# Tuning a minibinder against a DUF4143 domain-containing protein

The target was a DUF4143 domain-containing protein from Sulfolobaceae, and the sequence used may be one domain of it.

Target sequence: MEKLFIIRTFRKREKGGKTNYRSLKKVYFIDPFFFRVMKIYSVGKDVDDNEIPLIIEGIVGEHLAREYKEVGYLHFKSGKEVDFSVGNVKVEVKWREKERKRYNNVNYVLTIDEFKKSDEQLTLPVSIFLYLISSNKTFYELT

Starting minibinder, 64 residues: NEDERIFEEAIEVIKELAEKNGLSSSRFNLFVSSARGMLKSGLPSKERKKNLRDFIEFLKELLQ

Predicted complex (target, then binder):
């Protein structure tokens, strides 16, 4: 499935930026249409509003994986998580409240309709972020 | 009203940036849609206006 560009998987990144190839994979559908097809086929229902955040996360992960090597997620001993880590850069998709605790010290917070800029963090719409990385115009350069 | 005036001013700046940088209509529409979303967000009015202003300044720095 990954060879057919239907799904994308991500492994845990450790401190120091190493990928843990023994970690559990997070799995996302690359194509929202395929997610809808599989949902209808499996349970006879279209995508619910509460499933949209998973689709958005998958789109973000796919765009990052196209542009950068070794994209993964972070999971801390405290139970806090970060959706994506690329080099030293942390990216969190904040489309809806998640049940797991968030690690708040991230570089990018991706939202529906917010924009906030501070010394250490940029909050912006997902669509603007995707435009930036596909255009090589990221504000804080992912390294 | 005030929100419409602020939005129209933002649209004018986005138009100038799009023309100057040769942005496609899809890119122009992306920026306009984002600006509209920020103004219609659930945040307090003063914060919404600040976020929109900061977004426009961000676009100016990014494209020029």
């Amino acid at each position: 499935m990954e060879k057919l560009f239907i799904i994308r998987t991500f492994r845990k990144r450790e401190k120091g930026g190493k990928t843990n190839y023994r970690s559990l994979k997070k799995v996302y559908f690359i194509d929202p249409f395929f997610f809808r097809v599989m949902k209808i086929y499996s349970v006879g229902k279209d995508v619910d509003d509460n499933e949209i955040p998973l689709i958005i996360e998958g789109i973000v992960g796919e765009h990052l994986a196209r542009e950068y090597k070794e994209v993964g997620y972070l999971h801390f001993k405290s139970g806090k998580e970060v959706d994506f880590s690329v080099g030293n850069v942390k990216v969190e998709v904040k489309w809806r409240e998640k049940e797991r605790k968030r690690y708040n010290n991230v570089n990018y917070v991706l939202t529906i309709d917010e924009f906030k800029k501070s010394d250490e963090q940029l909050t912006l719409p997902v669509s603007i972020f995707l435009y930036l990385i596909s255009s090589n115009k990221t504000f804080y350069e992912l390294t | 009203n005030e929100d419409e005036r602020i939005f129209e001013e933002a649209i004018e700046v986005i138009k100038e940036l799009a023309e100057k940088n040769g942005l496609s209509s899809s890119r122009f529409n992306l920026f306009v849609s984002s600006a509209r979303g920020m103004l219609k967000s659930g945040l307090p009015s003063k914060e919404r206006k600040k976020n929109l202003r900061d977004f426009i300044e961000f676009l100016k720095e990014l494209l020029q």

The target's site centered on a hydrophobic patch of F115, L122, P125, I128, Y131 and L132. Around it lay the loop residues D113, E114, K117 and K137, and the chain's tail, E141 to T143. The starting binder covered the patch with its second and third helices.

All structures and outcomes here were computed, and no affinity was measured. A script chose the swaps, which were always in the binder. Each variant was made from and compared with the best so far, called the working design.

## Design 1: R27Q

R27Q on the binder left predicted binding flat, so the working design stayed as it was. In helix 2, both arginine and glutamine lay against target Y131, suggesting that this contact did not need a positive charge.

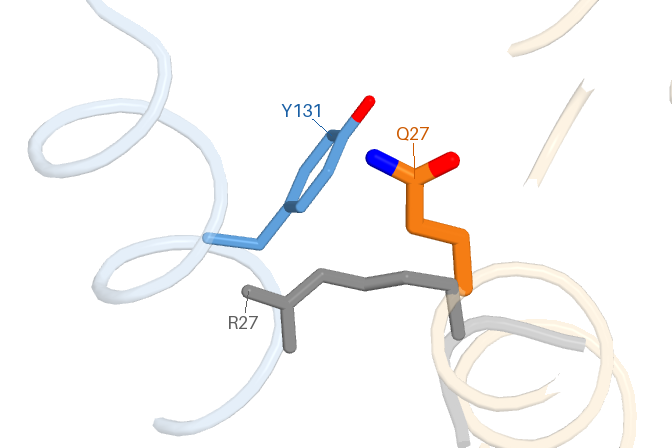
R27Q beside target Y131, with the old side chain in gray, the new one in orange and target residues in blue. Only one of the repeated predictions is pictured each time, with dashes for its possible hydrogen bonds; a bond that most other predictions lack is treated as absent in the text.

## Design 2: L30Y, N51W, E61F, L62Q

Together, these swaps were expected to weaken the complex greatly, and they were dropped. Binder L30 had rested on target S127, I128 and Y131, while N51 grazed target F115. Binder E61 had formed a salt bridge with target K117, and L62 had touched target L132 and K137. The variant could not be placed reliably, and no single swap could be blamed.

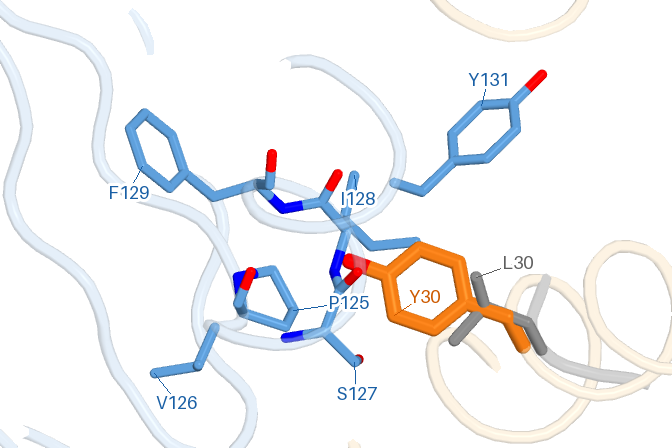
L30Y laid onto the earlier pose, near target S127, I128 and Y131.

## Design 3: F55I

The F55I variant probably bound the target far worse and was discarded. Binder F55, in helix 3, had sat against target F115 and I128. Isoleucine gave no dependable binding geometry; its shorter, branched side chain may have been unable to fill the ring's space.

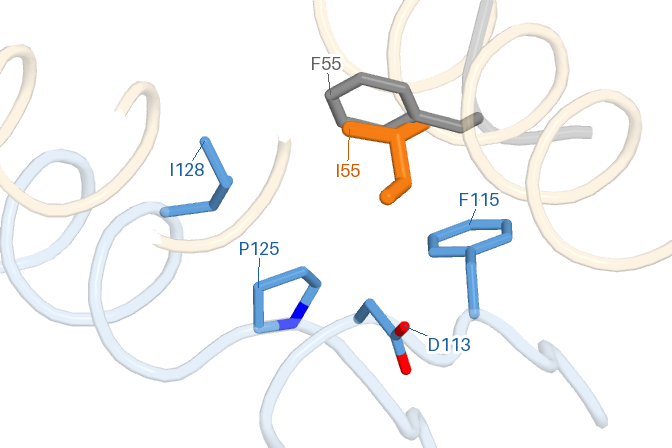
F55I with target D113, F115, P125 and I128.

## Design 4: R27L, E47I, D54W, F58Q

With these swaps, predicted binding deteriorated sharply, and the working design stood. Binder R27 had touched target Y131, D54 had touched target F115, and E47 had no steady partner. Binder F58 had nestled among target F115, L122 and L132. Polar glutamine seemed a poor match for that greasy surface, but the variant's placement was uncertain and the swaps' effects were inseparable.

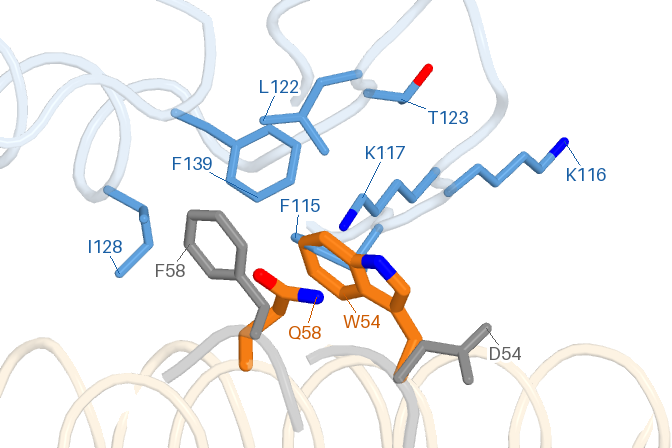
F58Q and D54W laid onto the earlier pose, near target F115, K117 and L122.

## Design 5: F55Y

F55Y sent predicted binding down and was not kept. Tyrosine preserved the ring that had met target F115 and I128, yet the model found no trustworthy arrangement. The added hydroxyl may have been crowded or left without a partner. Alongside F55I, this suggested a spot sensitive to side-chain shape.

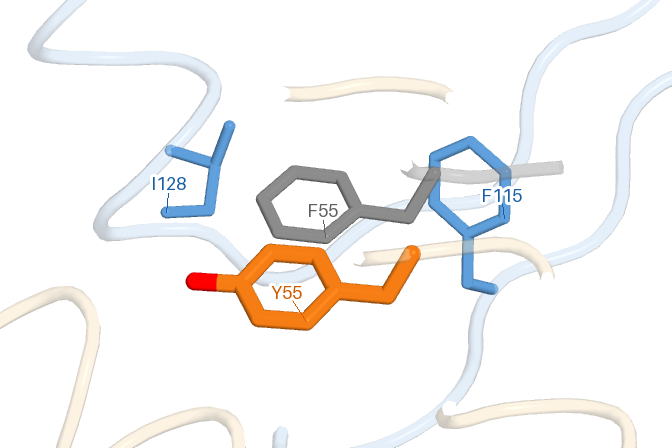
F55Y beside target F115 and I128.

## Design 6: E47D, F58L, E61D, L62G

This set was expected to weaken the complex severely and was set aside. It shortened side chains along binder helix 3, including those that had reached target F115, L122, L132, K117 and K137. Lost packing, or glycine loosening the helix, could have contributed, though without a reliable model of the complex the cause stayed open.

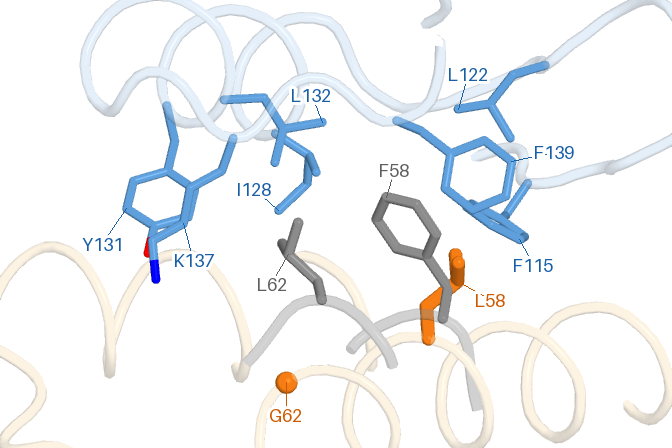
F58L and L62G laid onto the earlier pose, near target F115, L122, L132 and K137.

## Design 7: R27W

The R27W variant probably bound about equally well, leaving the working design in place. Tryptophan kept arginine's contact with target Y131 and also reached target F34, F35, S127 and L130. The binder shifted: its L23 gained target Y131 and its S26 and L30 gained target F35, but its L30 and S34 left target I128. Gains and losses apparently canceled.

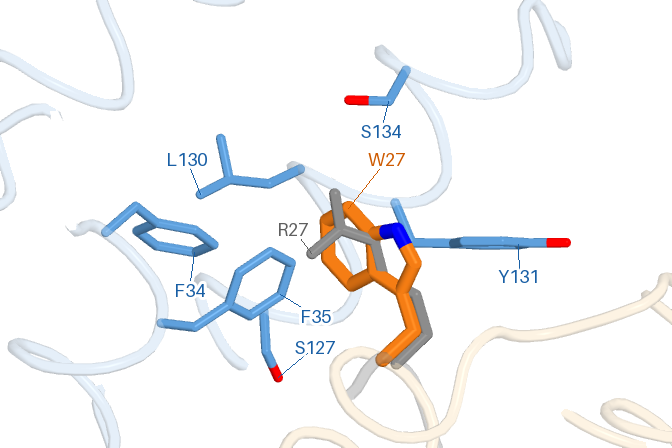
R27W with the old binder laid onto the new pose, near target F34, F35, L130 and Y131.

## Design 8: E47I

For E47I, predicted binding deteriorated steeply, and the swap was dropped. Binder E47, in helix 3, had made no steady contact with the target, yet the variant could not be placed with confidence. The contacts did not explain this. The same swap may have contributed to the loss in design 4.

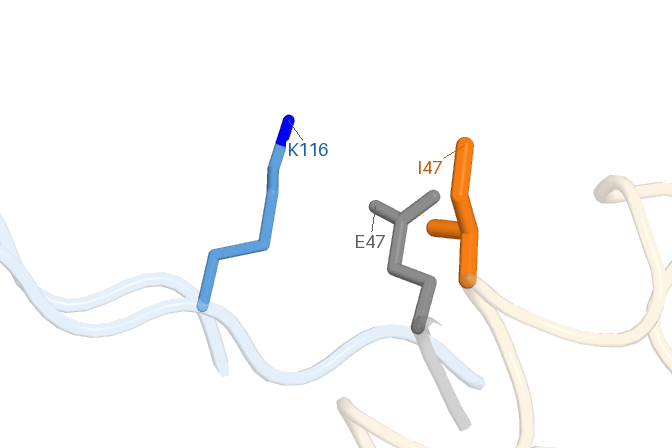
E47I near target K116.

## Design 9: L62R

L62R brought predicted binding down and was not carried forward. Leucine had leaned on target L132 and K137. Arginine instead lay against target E141 and L142, hydrogen bonding to the E141 backbone, while binder L30 lost target Y131. The new contacts apparently did not repay the lost packing.

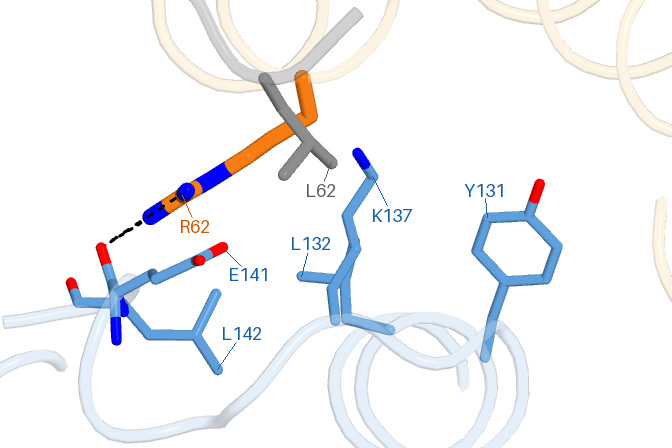
L62R with target L132, K137, E141 and L142.

## Design 10: E61R

E61R was expected to weaken the complex, so glutamate stayed. The swap replaced a salt bridge to target K117 with a nearby like charge. Arginine did hydrogen bond to the backbone of target T143, but repulsion probably outweighed that gain.

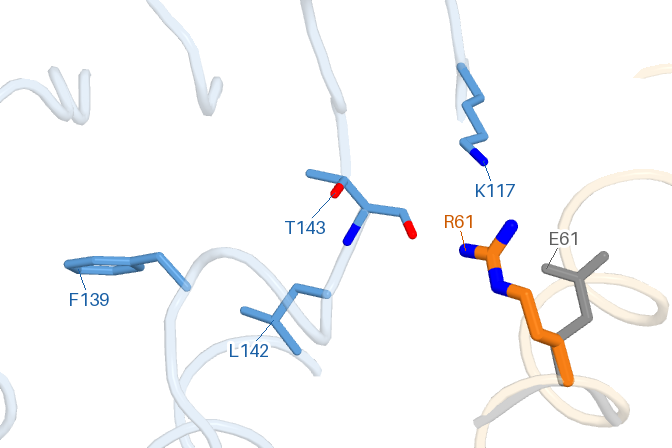
E61R with target K117, L142 and T143.

## Design 11: N51Q

The N51Q variant probably bound the target far better, and it became the working design. Asparagine, in helix 3, had only brushed target F115. Glutamine settled against target E114 and F115 and hydrogen bonded to the F115 backbone. One extra methylene seemed to bring the amide within reach of the loop.

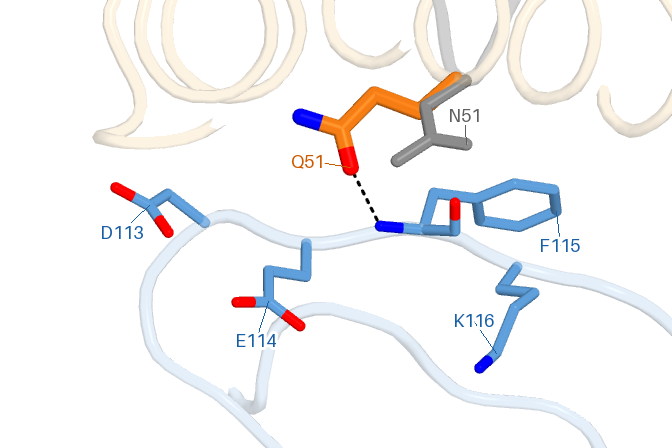
N51Q beside target D113, E114, F115 and K116.

## Design 12: E8K, N21R, R27Q, S34D

With these swaps, predicted binding persisted essentially unchanged, and none was kept. At binder position 34, aspartate traded serine's contact with target I128 for packing on target P125 and a hydrogen bond to target S127. Binder K8 stayed clear of the target, while R21 and Q27 only skimmed target Y131. Other contacts were exchanged, with binder L23 gaining target Y131 as L30 lost it.

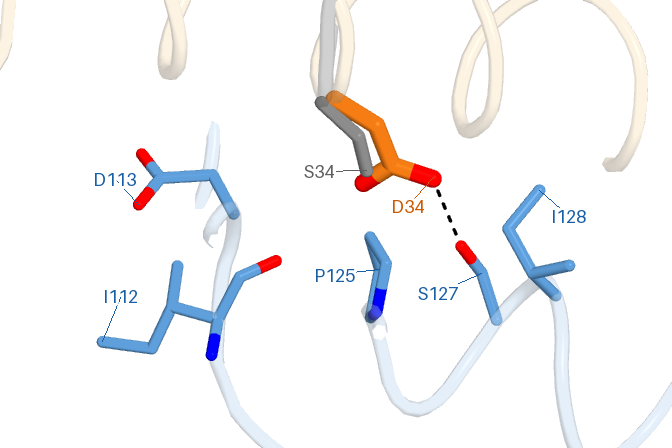
S34D with the old binder laid onto the new pose, near target P125, S127 and I128.

## Design 13: S41D, L43S, F55L, L63N

These swaps drove predicted binding far down and were discarded. Binder loop positions 41 and 43 lost touch with target D113 and E114, and position 63 lost its faint contact with target Y131. Binder L55 still met target F115 and I128, but the binder shifted, pulling its R27 and L30 off target Y131. Aspartate near an acidic loop and the missing ring were both plausible causes.

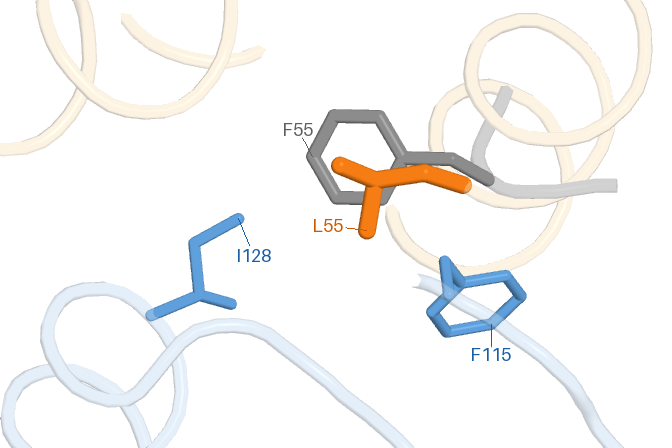
F55L beside target F115 and I128.

## Design 14: S34R

S34R was expected to weaken the complex and was dropped. Arginine retained serine's contact with target I128, adding packing on target P125, a salt bridge with target D113 and a hydrogen bond to the target's I112 backbone. Binder S41 lost target D113. These largely favorable contacts did not explain the decline.

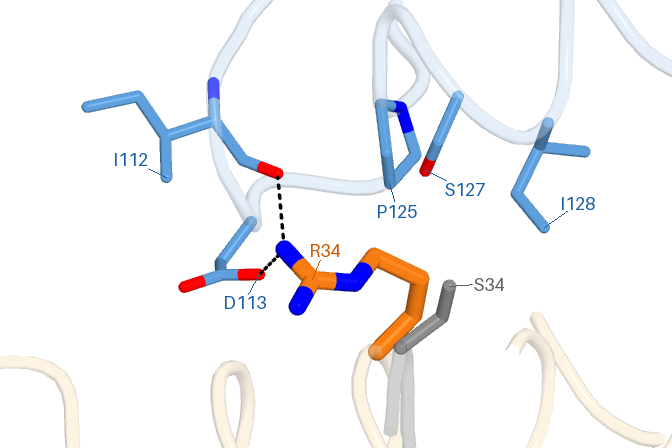
S34R with target I112, D113, P125 and I128.

## Design 15: G37H, S41R, Q51R, F55A

This variant probably bound far worse, so the working design remained. Binder G37 and S41 had bordered target D113, while Q51 and F55 had both held target F115. No credible placement emerged. Removing the amide and the ring together was a likely cause, though neither swap was isolated.

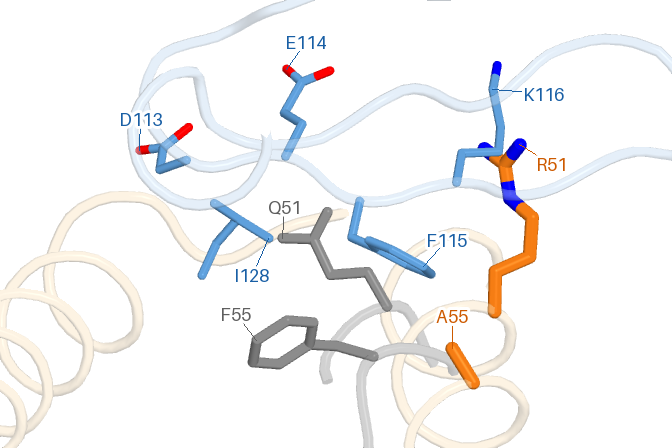
Q51R and F55A laid onto the earlier pose, near target E114, F115 and I128.

## Design 16: Q51I

For Q51I, predicted binding deteriorated greatly, and glutamine stayed. Isoleucine could not make the hydrogen bond to the target's F115 backbone, lost target E114 and hardly reached F115. The binder shifted, and its L30 and S34 left target I128. With N51Q, this suggested that the position needed both reach and a hydrogen-bonding group.

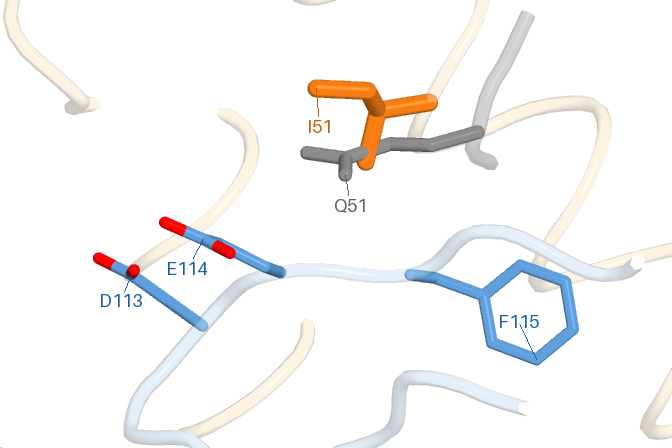
Q51I beside target D113, E114 and F115.

## Design 17: L30I, S34N, L43K, L62K

Together, these swaps sent predicted binding up, and all joined Q51 in the new working design. Binder N34 gave up target I128, instead packing on target P125 and hydrogen bonding to target D113, S127 and the I112 backbone. Binder K62 moved from target L132 to L142, hydrogen bonding to the backbones of target E141 and T143.

Binder I30 kept only a light touch on target S127, and K43 skimmed target E114 as leucine had. Elsewhere, binder L23, M38 and F58 gained target Y131, D113 and L124, respectively. The polar contacts may have helped, but no swap could take individual credit.

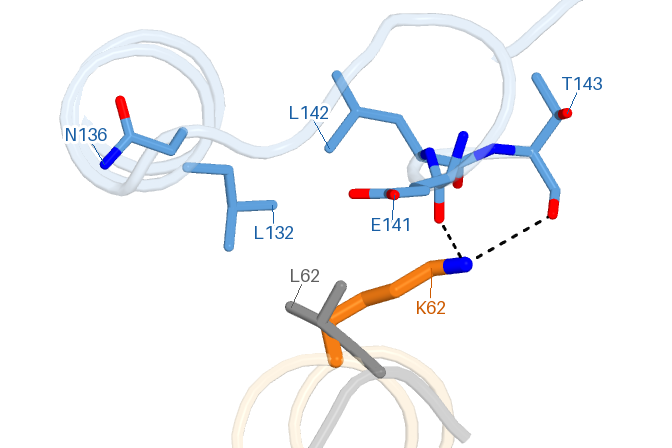
L62K with target L132, E141, L142 and T143.

## Design 18: D3Y, R27Q, Q51I, D54E

This set was expected to weaken the complex and was not kept. Binder I51 touched target F115 but lacked the backbone hydrogen bond, a likely contributor given design 16. Binder E54 preserved aspartate's contact with target F115, Q27 only grazed target Y131, and Y3 had no steady partner. Binder K62 also lost its bond to target T143.

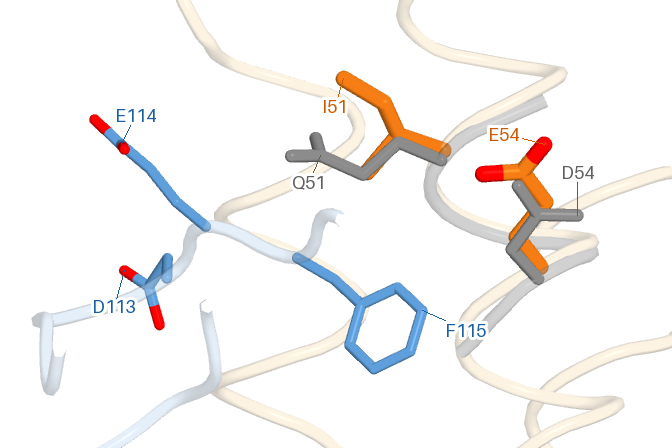
Q51I and D54E near target D113, E114 and F115.

## The final design

Design 17 was the best overall, carrying L30I, S34N, L43K, N51Q and L62K. It was predicted to bind far better than the start, with a confidently modelled interface.

Final sequence: NEDERIFEEAIEVIKELAEKNGLSSSRFNIFVSNARGMLKSGKPSKERKKQLRDFIEFLKEKLQ

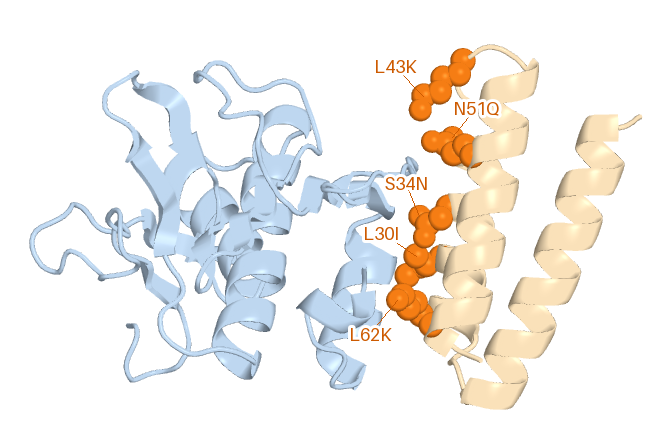
The final complex, with the target in pale blue, the binder in pale orange and side chains that differ from the start as orange spheres.

## What this target wants

The predictions favored a hydrophobic core, with binder F31, M38, F55 and F58 covering target F115, P125, I128 and their neighbors. Position 55 preferred phenylalanine to isoleucine or tyrosine. The case for F58 rested on contacts and grouped swaps, and F31 and M38 were never varied.

At the rim, the clearest preference was glutamine at binder position 51, long enough to hydrogen bond to the target's F115 backbone. Glutamate at 61 suited target K117. Asparagine at 34 and lysine at 62 bonded to the target's loop and tail, but were supported only as part of a group. Binder position 27, beside target Y131, tolerated glutamine and tryptophan.

The predictions disfavored arginine at binder positions 34, 61 and 62, and isoleucine at 47 and 51. Added contacts alone did not ensure better predicted binding, and even a residue with no steady target contact could matter.